Side-chain replacements in a minibinder against ribosomal protein uS10

The surface this binder covers runs from a pair of helices across the adjoining strands and loops, with hydrophobic side chains flanked by charged and polar ones. It belongs to a eukaryotic protein containing the small ribosomal subunit protein uS10 domain.

Target sequence: MAYQAVKPAKVGMEEPQEQVHKIRITLSSKNVKNLEKVCADLVRGAKDKRLRVKGPVRMPTKVLHITTRKSPCGEGTNTWDTFELRVHKRVIDLFSSPDVVKQITSITIEPGVEVEVTIADS

The binder has 68 residues, arranged as two helices joined by a loop.

Starting sequence: SKEKEIYRYFIRIFRMMIKYLKEDIEEFKEIKKRAKDPELVQRVIEEYERGVRRNERAVEQLEELLRQ

Predicted starting complex, target first:
Amino acid sequence: MAYQAVKPAKVGMEEPQEQVHKIRITLSSKNVKNLEKVCADLVRGAKDKRLRVKGPVRMPTKVLHITTRKSPCGEGTNTWDTFELRVHKRVIDLFSSPDVVKQITSITIEPGVEVEVTIADS
Amino acid sequence: SKEKEIYRYFIRIFRMMIKYLKEDIEEFKEIKKRAKDPELVQRVIEEYERGVRRNERAVEQLEELLRQ
């Protein structure tokens, strides 16, 4: 049954002469305004350097509830408040040459939440 | 060179992150003064301090690449 002339998803390919690698940058911060500033500067700078960029993509916010004292001594019932520690997270993908990717990933590959660089083939 | 322009770009990003991580650390230190479990907050502070050192190392290495 049916016509199936669908080509694989290799459509519109003007592959670069050099192979490019995807650098996934994961940014996190308690302060969403600071995070947004870094994301904006990252995207703007990538466009200025004519790097292909995707994102920022919002990731689930990590929320911790921290109990604090209303009073220095911490005595008594109901002397505690709770506030939320929110850690916001964004992911931005950049596409760059293998040489630049190798240099950057050699100095930034560590398990961390503030900046994380990963390599993926495009 | 184009490579060096990209290194300067990443240096700028990492320096912004260092600044903001340091701001976050100062806020966590204030929270620690009032926290029921200050060691929990201290562990978060230490995690962020490690992030600052990683970003500082990254900046130093990129700056060395610029001098070549």

All structures and binding effects described here come from computation, with none measured by experiment. Each variant is made from, and compared with, the working design, meaning the best design so far.

1. Is binding to the target increased, decreased or unchanged by Y9W? Prediction: Increased. In the binder's first helix, Tyr9 lies against target Leu42 and Gly45 and hydrogen-bonds to the Leu42 backbone. Tryptophan gives up that bond but extends the packing to target Ala46, Lys49 and Leu94, while binder Ile13 gains contact with target Val38. The broader ring probably covers enough extra surface to repay the lost bond. Y9W enters the working design.

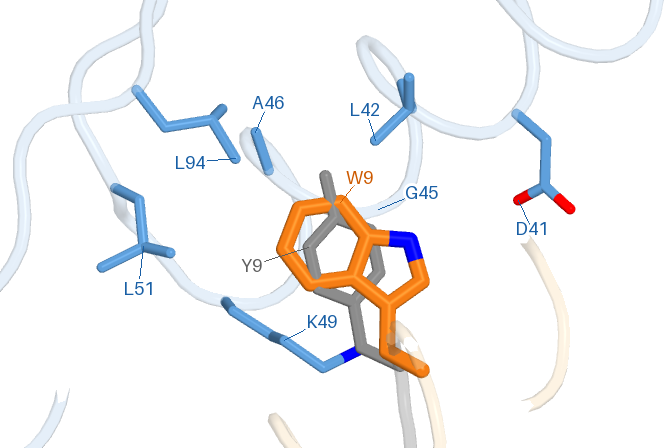
Y9W beside target Leu42, Gly45, Ala46, Lys49 and Leu94, with the old side chain gray, the new one orange and target residues blue. Each close-up shows one of several predicted models, with close polar atoms joined by dashes; the text counts only contacts that most of the models share.

2. Does the D24N variant gain or lose affinity compared with the working design? Prediction: It loses a great deal. Binder Asp24, in the first helix, hydrogen-bonds to target Ser29 and the backbone of target Lys30. With asparagine, the binder cannot be placed reliably on the target. Since the two side chains are nearly the same size, the negative charge or the paired acceptor oxygens of aspartate probably matter.

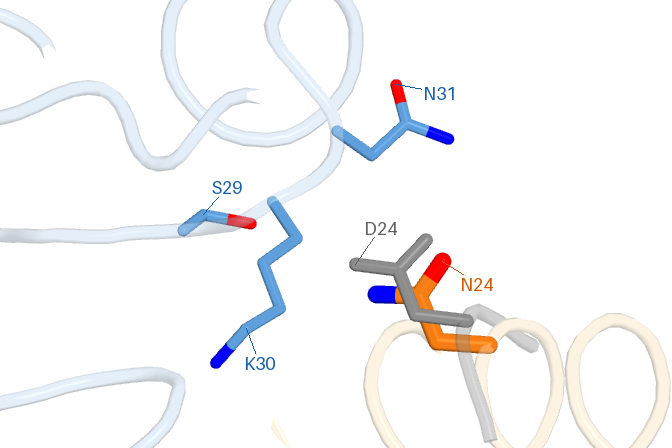
D24N with target Ser29, Lys30 and Asn31.

3. Does the I13L variant lose affinity for the target? Prediction: Yes, affinity is lost. Ile13 of the binder's first helix touches target Val38, Asp41 and Leu42. Leucine keeps only Leu42 of these and reaches target Val115, and the salt bridge from binder Arg12 to target Asp41 disappears. Both side chains are hydrophobic, so isoleucine's branching appears to fit this target helix better.

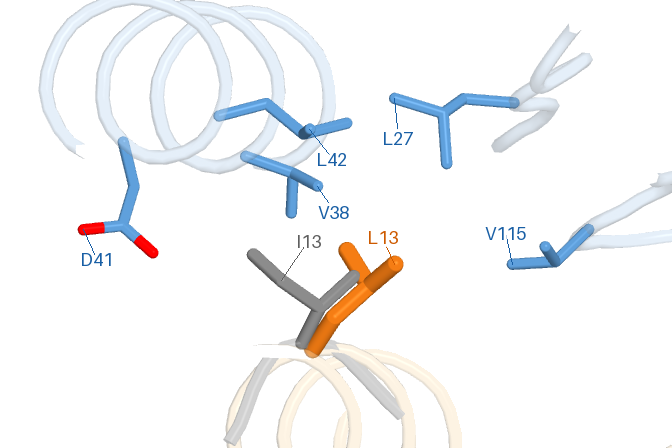
I13L among target Val38, Asp41, Leu42 and Val115.

4. Does L21M/G51F/L62M raise, lower or preserve binding? Prediction: It lowers it sharply. In the binder's first helix, Met21 loses leucine's faint contact with target Ser28. In its second, Phe51 reaches target Pro111, and position 62 shifts from target Ile104 to Ile107. Binder Phe10 also leaves target Ile25, and binder Asp24 loses its hydrogen bond to target Ser29. Added bulk may unseat the binder, but no single replacement can be blamed.

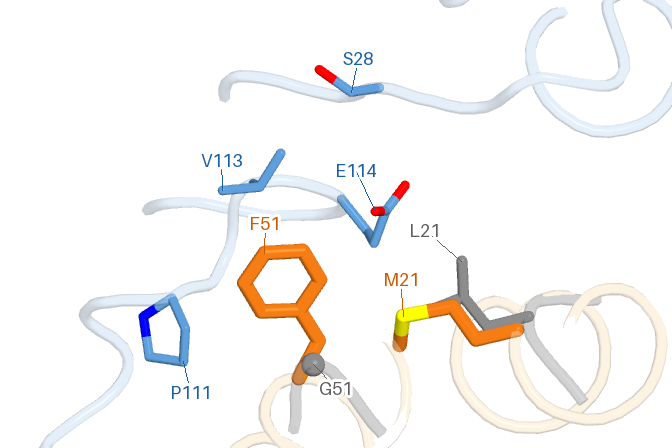
G51F and L21M near target Ser28, Pro111, Val113 and Glu114.

5. Would you keep the F10Y variant or drop it? Prediction: Drop it; modelled binding suffers badly. Binder Phe10 projects from the first helix into a hydrophobic patch of target Ile25, Leu94 and Ile104. Tyrosine retains only Ile104, and binder Ile6 and Ile13 lose target Val100 and Val38, respectively. The added hydroxyl probably lacks room or a polar partner here.

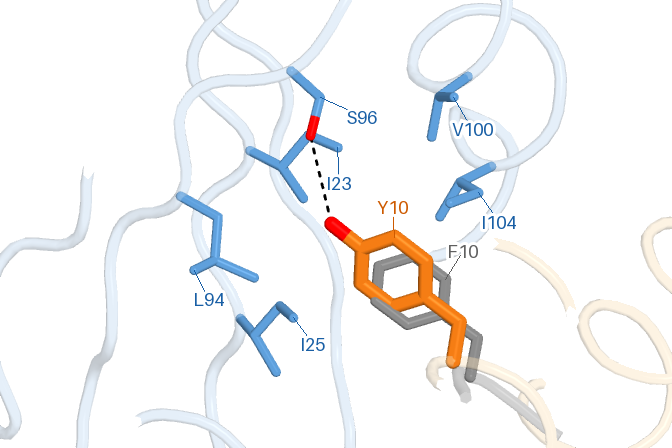
F10Y with target Ile25, Leu94, Val100 and Ile104.

6. What would you expect if Y48K were applied to the binder? Prediction: Expect weaker binding. Tyr48, in the binder's second helix, only grazes target Ser29, Lys30 and Val87. Lysine forms a salt bridge with target Glu114, and binder Phe14 gains target Thr108, but binder Asp24 loses its hydrogen bonds to Ser29 and Lys30. The new ion pair seems a poor exchange for those bonds.

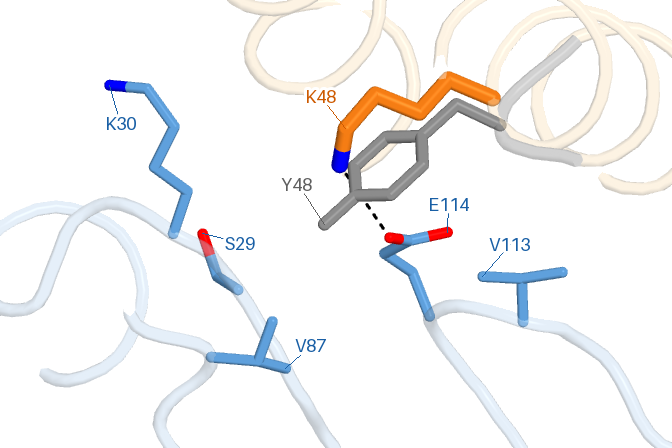
Y48K near target Ser29, Lys30, Val87 and Glu114.

7. How would you classify binding after D24M: increased, decreased or unchanged? Prediction: Greatly decreased. No dependable bound arrangement emerges. Methionine is longer than binder Asp24, uncharged, and unable to reproduce its hydrogen bonds to target Ser29 and Lys30. Together with D24N, this suggests a need for the carboxylate itself.

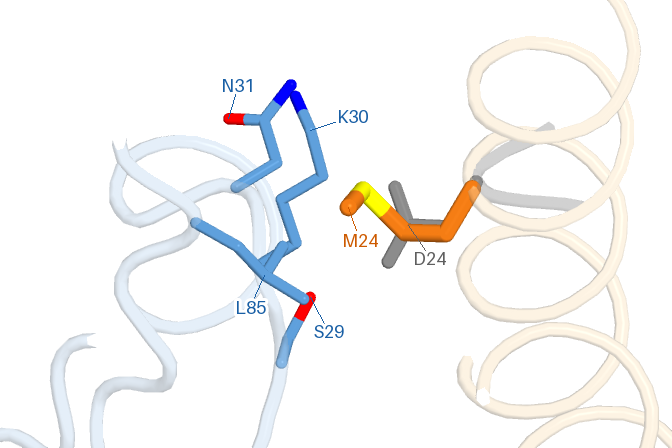
D24M laid onto the earlier design's pose, with target Ser29, Lys30, Asn31 and Leu85.

8. Does W9Y/K36L/Y48F gain or lose affinity, and why? Prediction: It loses affinity. Binder Tyr9 hydrogen-bonds to the target backbone at Leu42 and Ala46 but no longer reaches Lys49 or Leu94. In the binder's loop, Leu36 keeps the backbone bond to target Thr67 and loses target Trp80, while binder Phe48 settles against target Val87. Binder Phe10 and Ile13 lose target Ile25 and Val38, respectively. Undoing Y9W plausibly contributes, given the first variant, but this combination cannot separate the three effects.

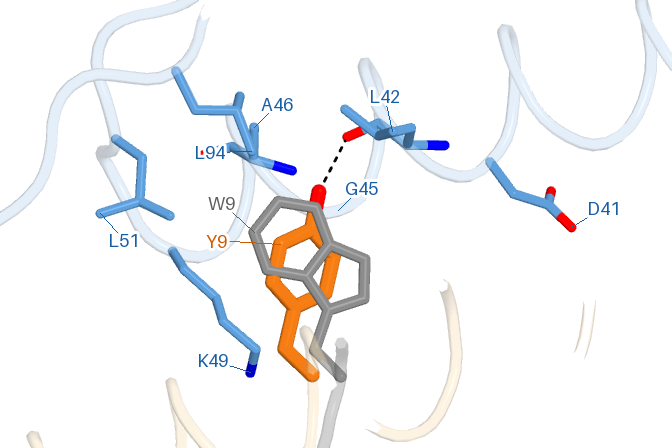
W9Y beside target Leu42, Ala46, Lys49 and Leu94.

9. Does the F10V variant lose affinity? Prediction: Yes, computed affinity falls. Binder Val10 makes no lasting target contact, whereas phenylalanine reaches target Ile25, Leu94 and Ile104. Binder Ile13 also loses target Val38, although binder Arg54 gains target Glu110. Valine is probably too short, so with F10Y in mind this patch appears to favor a large, wholly nonpolar side chain.

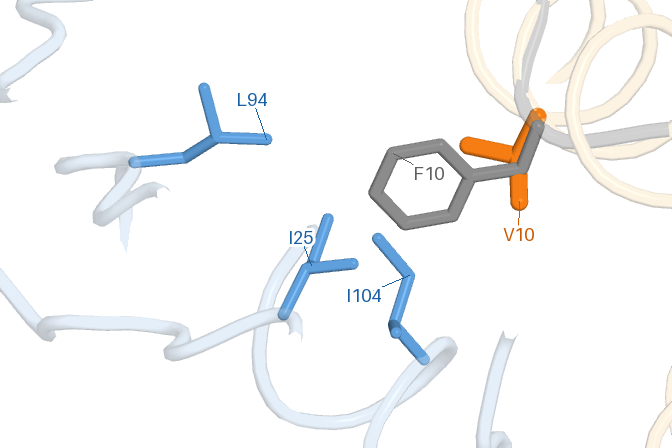
F10V with target Ile25, Leu94 and Ile104.

10. Does R54L raise, lower or preserve binding to the target? Prediction: It lowers it. Arg54, in the binder's second helix, brushes target Glu110 and Pro111. Leucine rests against Glu110, binder Phe14 gains target Thr108, and binder Ile13 loses target Val38. These contacts do not clearly explain the result, though a positive charge may suit this acidic loop better than a hydrocarbon does.

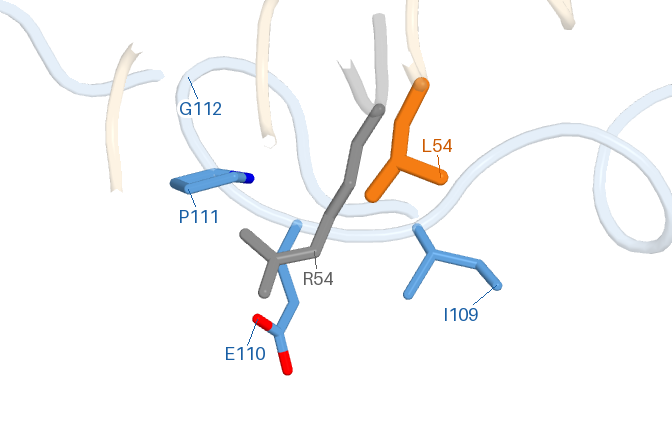
R54L beside target Ile109, Glu110, Pro111 and Gly112.

11. Would you keep or drop I6T/F14V/Y20H? Prediction: Drop it; computed binding suffers severely. Along the binder's first helix, Ile6 meets target Val100, Phe14 meets target Ile109, and Tyr20 meets target Asn34 and Val38. With all three replaced, the complex has no reliable structure. Each new side chain is smaller or more polar, so lost hydrophobic packing is a likely cause, but their individual shares are unknown.

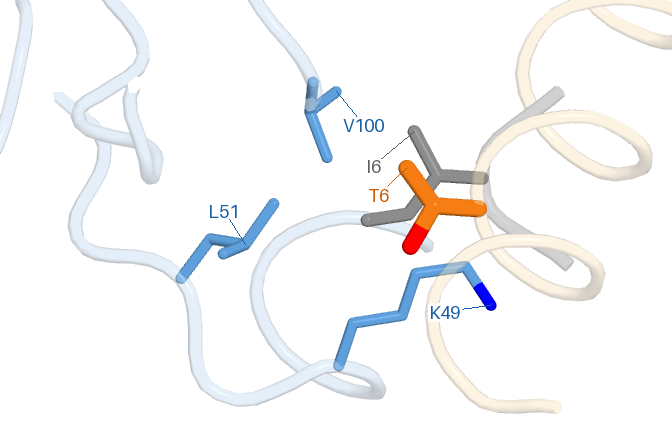
I6T near target Lys49, Leu51 and Val100.

12. What would you expect from G51D? Prediction: Expect much weaker binding. Neither glycine nor aspartate at this position in the binder's second helix touches the target consistently, so contacts offer no explanation. Repulsion from nearby target Glu114 is possible. So is a lack of room for a side chain, which would also fit the variant containing G51F.

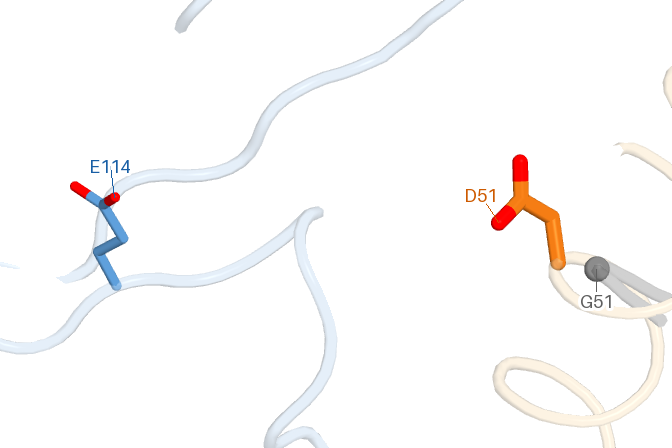
G51D and target Glu114.

13. Is binding increased, decreased or unchanged by F14D? Prediction: Decreased, by a wide margin. Binder Phe14 lies against target Ile109, and with aspartate there the binder's placement becomes uncertain. The replacement removes a large nonpolar surface and probably puts a charge where it would have to shed water without finding a partner.

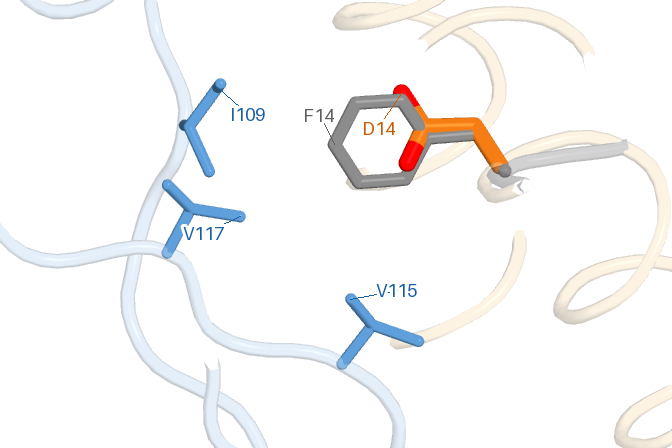
F14D laid onto the earlier design's pose, with target Ile109, Val115 and Val117.

14. Does L62E gain or lose affinity relative to the working design? Prediction: It loses heavily. Leu62, late in the binder's second helix, contacts target Ile104, while the glutamate variant yields no trustworthy complex. As at position 14, the likely difficulty is a carboxylate facing hydrophobic target surface.

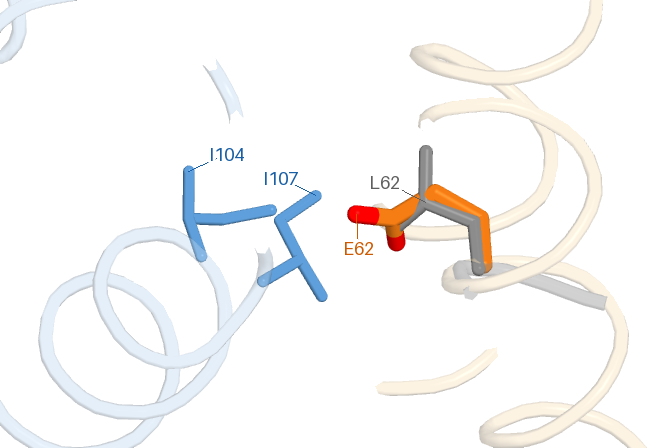
L62E laid onto the earlier design's pose, with target Ile104 and Ile107.

15. Does the Y48F variant lose affinity for the target? Prediction: No, it gains affinity. Where binder Tyr48 only skims the surface, phenylalanine sits against target Ser29 and Val87, and binder Asp24 adds packing against Ser29. Removing the hydroxyl probably lets the ring settle closer. This also suggests that the loss in variant 8 comes from its other replacements. Y48F joins Y9W in the working design.

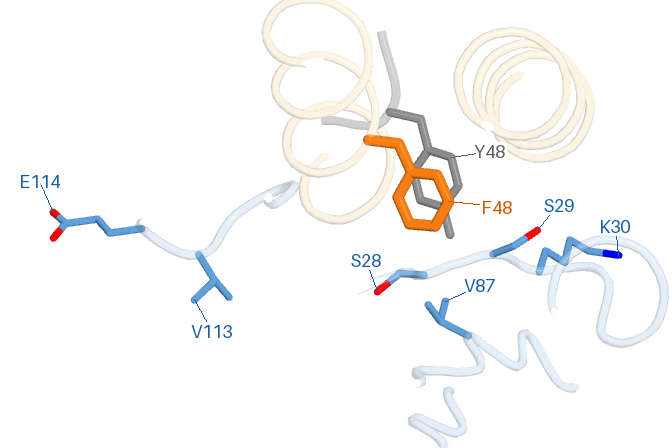
Y48F among target Ser29, Lys30, Val87 and Glu114.

16. Does E3K raise, lower or preserve binding? Prediction: It lowers it. Glu3, at the start of the binder's first helix, lies near the like charge of target Asp99. Lysine makes a salt bridge there, and binder Phe14 gains target Val115. Both changes look favorable, so the contacts leave this result unexplained. In general, glutamate suits a helix's amino-terminal end better than lysine, which may play a part.

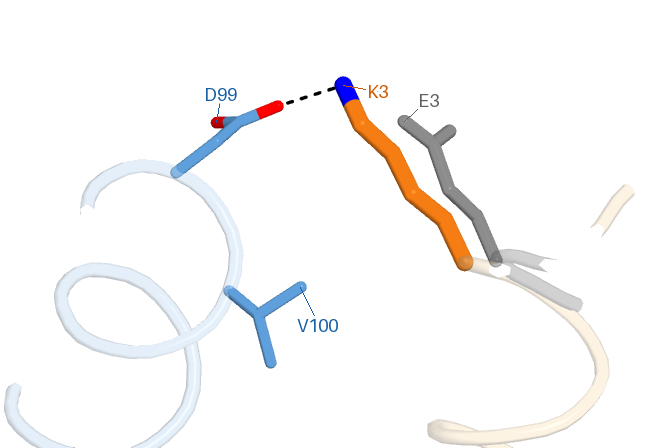
E3K near target Asp99 and Val100.

17. Would you keep the Y20V/A58L/Q61G variant or drop it? Prediction: Keep it; modelled binding improves. Binder Val20 retains target Asn34 but gives up Val38. In the binder's second helix, Leu58 engages target Ile107, Thr108 and Val115, a patch that alanine scarcely reaches, while Gly61 loses most of glutamine's contact with Ile107. Elsewhere, binder Met16 and Arg54 gain target Asp41 and Glu114, and binder Ile6 and Ile31 lose target Lys49 and Ile66, respectively. The leucine's packing is a plausible benefit, but no variant isolates it. All three replacements are carried forward.

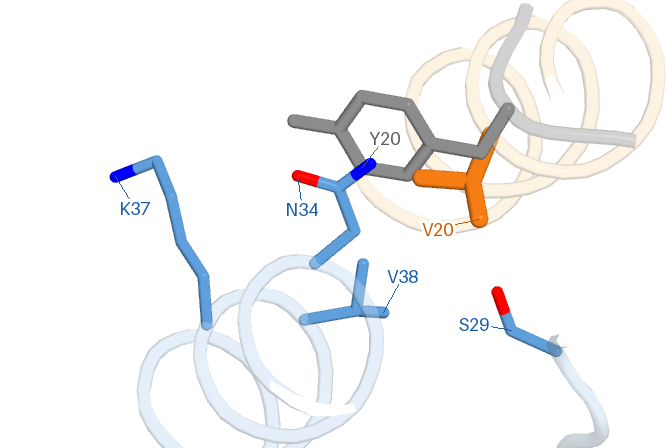
Y20V with target Ser29, Asn34, Lys37 and Val38.

The best design overall carries Y9W/Y20V/Y48F/A58L/Q61G. It is predicted to bind far better than the starting design, and its interface is modelled with confidence.

Final sequence: SKEKEIYRWFIRIFRMMIKVLKEDIEEFKEIKKRAKDPELVQRVIEEFERGVRRNERLVEGLEELLRQ

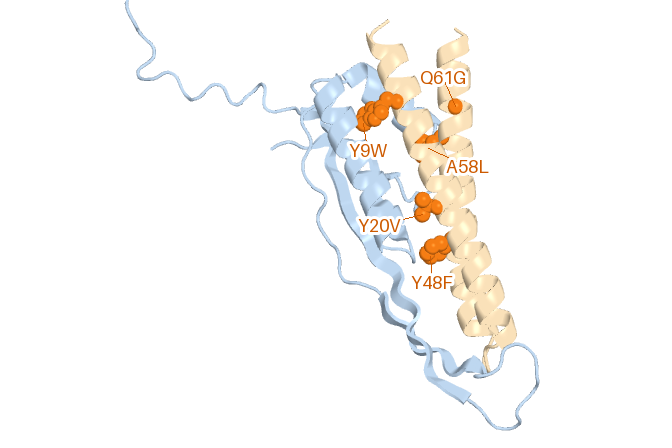
The whole final complex, with the target pale blue, the binder pale orange and side chains that differ from the start as orange spheres.

The predictions favor a closely fitted hydrophobic face on the binder's first helix: tryptophan at 9 over target Leu42 to Lys49, phenylalanine at 10 against target Leu94 and Ile104, isoleucine at 13, and a nonpolar side chain such as phenylalanine at 14. The main polar anchor appears to be binder Asp24, bonded to target Ser29 and Lys30, where even asparagine is a poor substitute. On the binder's second helix they favor phenylalanine at 48, glycine at 51, arginine at 54 and leucine at 62. Binder Val20, Leu58 and Gly61 are supported only as a set.

The same predictions argue against acidic side chains at binder positions 14, 51 and 62, ring hydroxyls at 10 and 48, and a short side chain at 10. They also discourage lysine at 3 or 48, where modelled binding weakens despite a new salt bridge.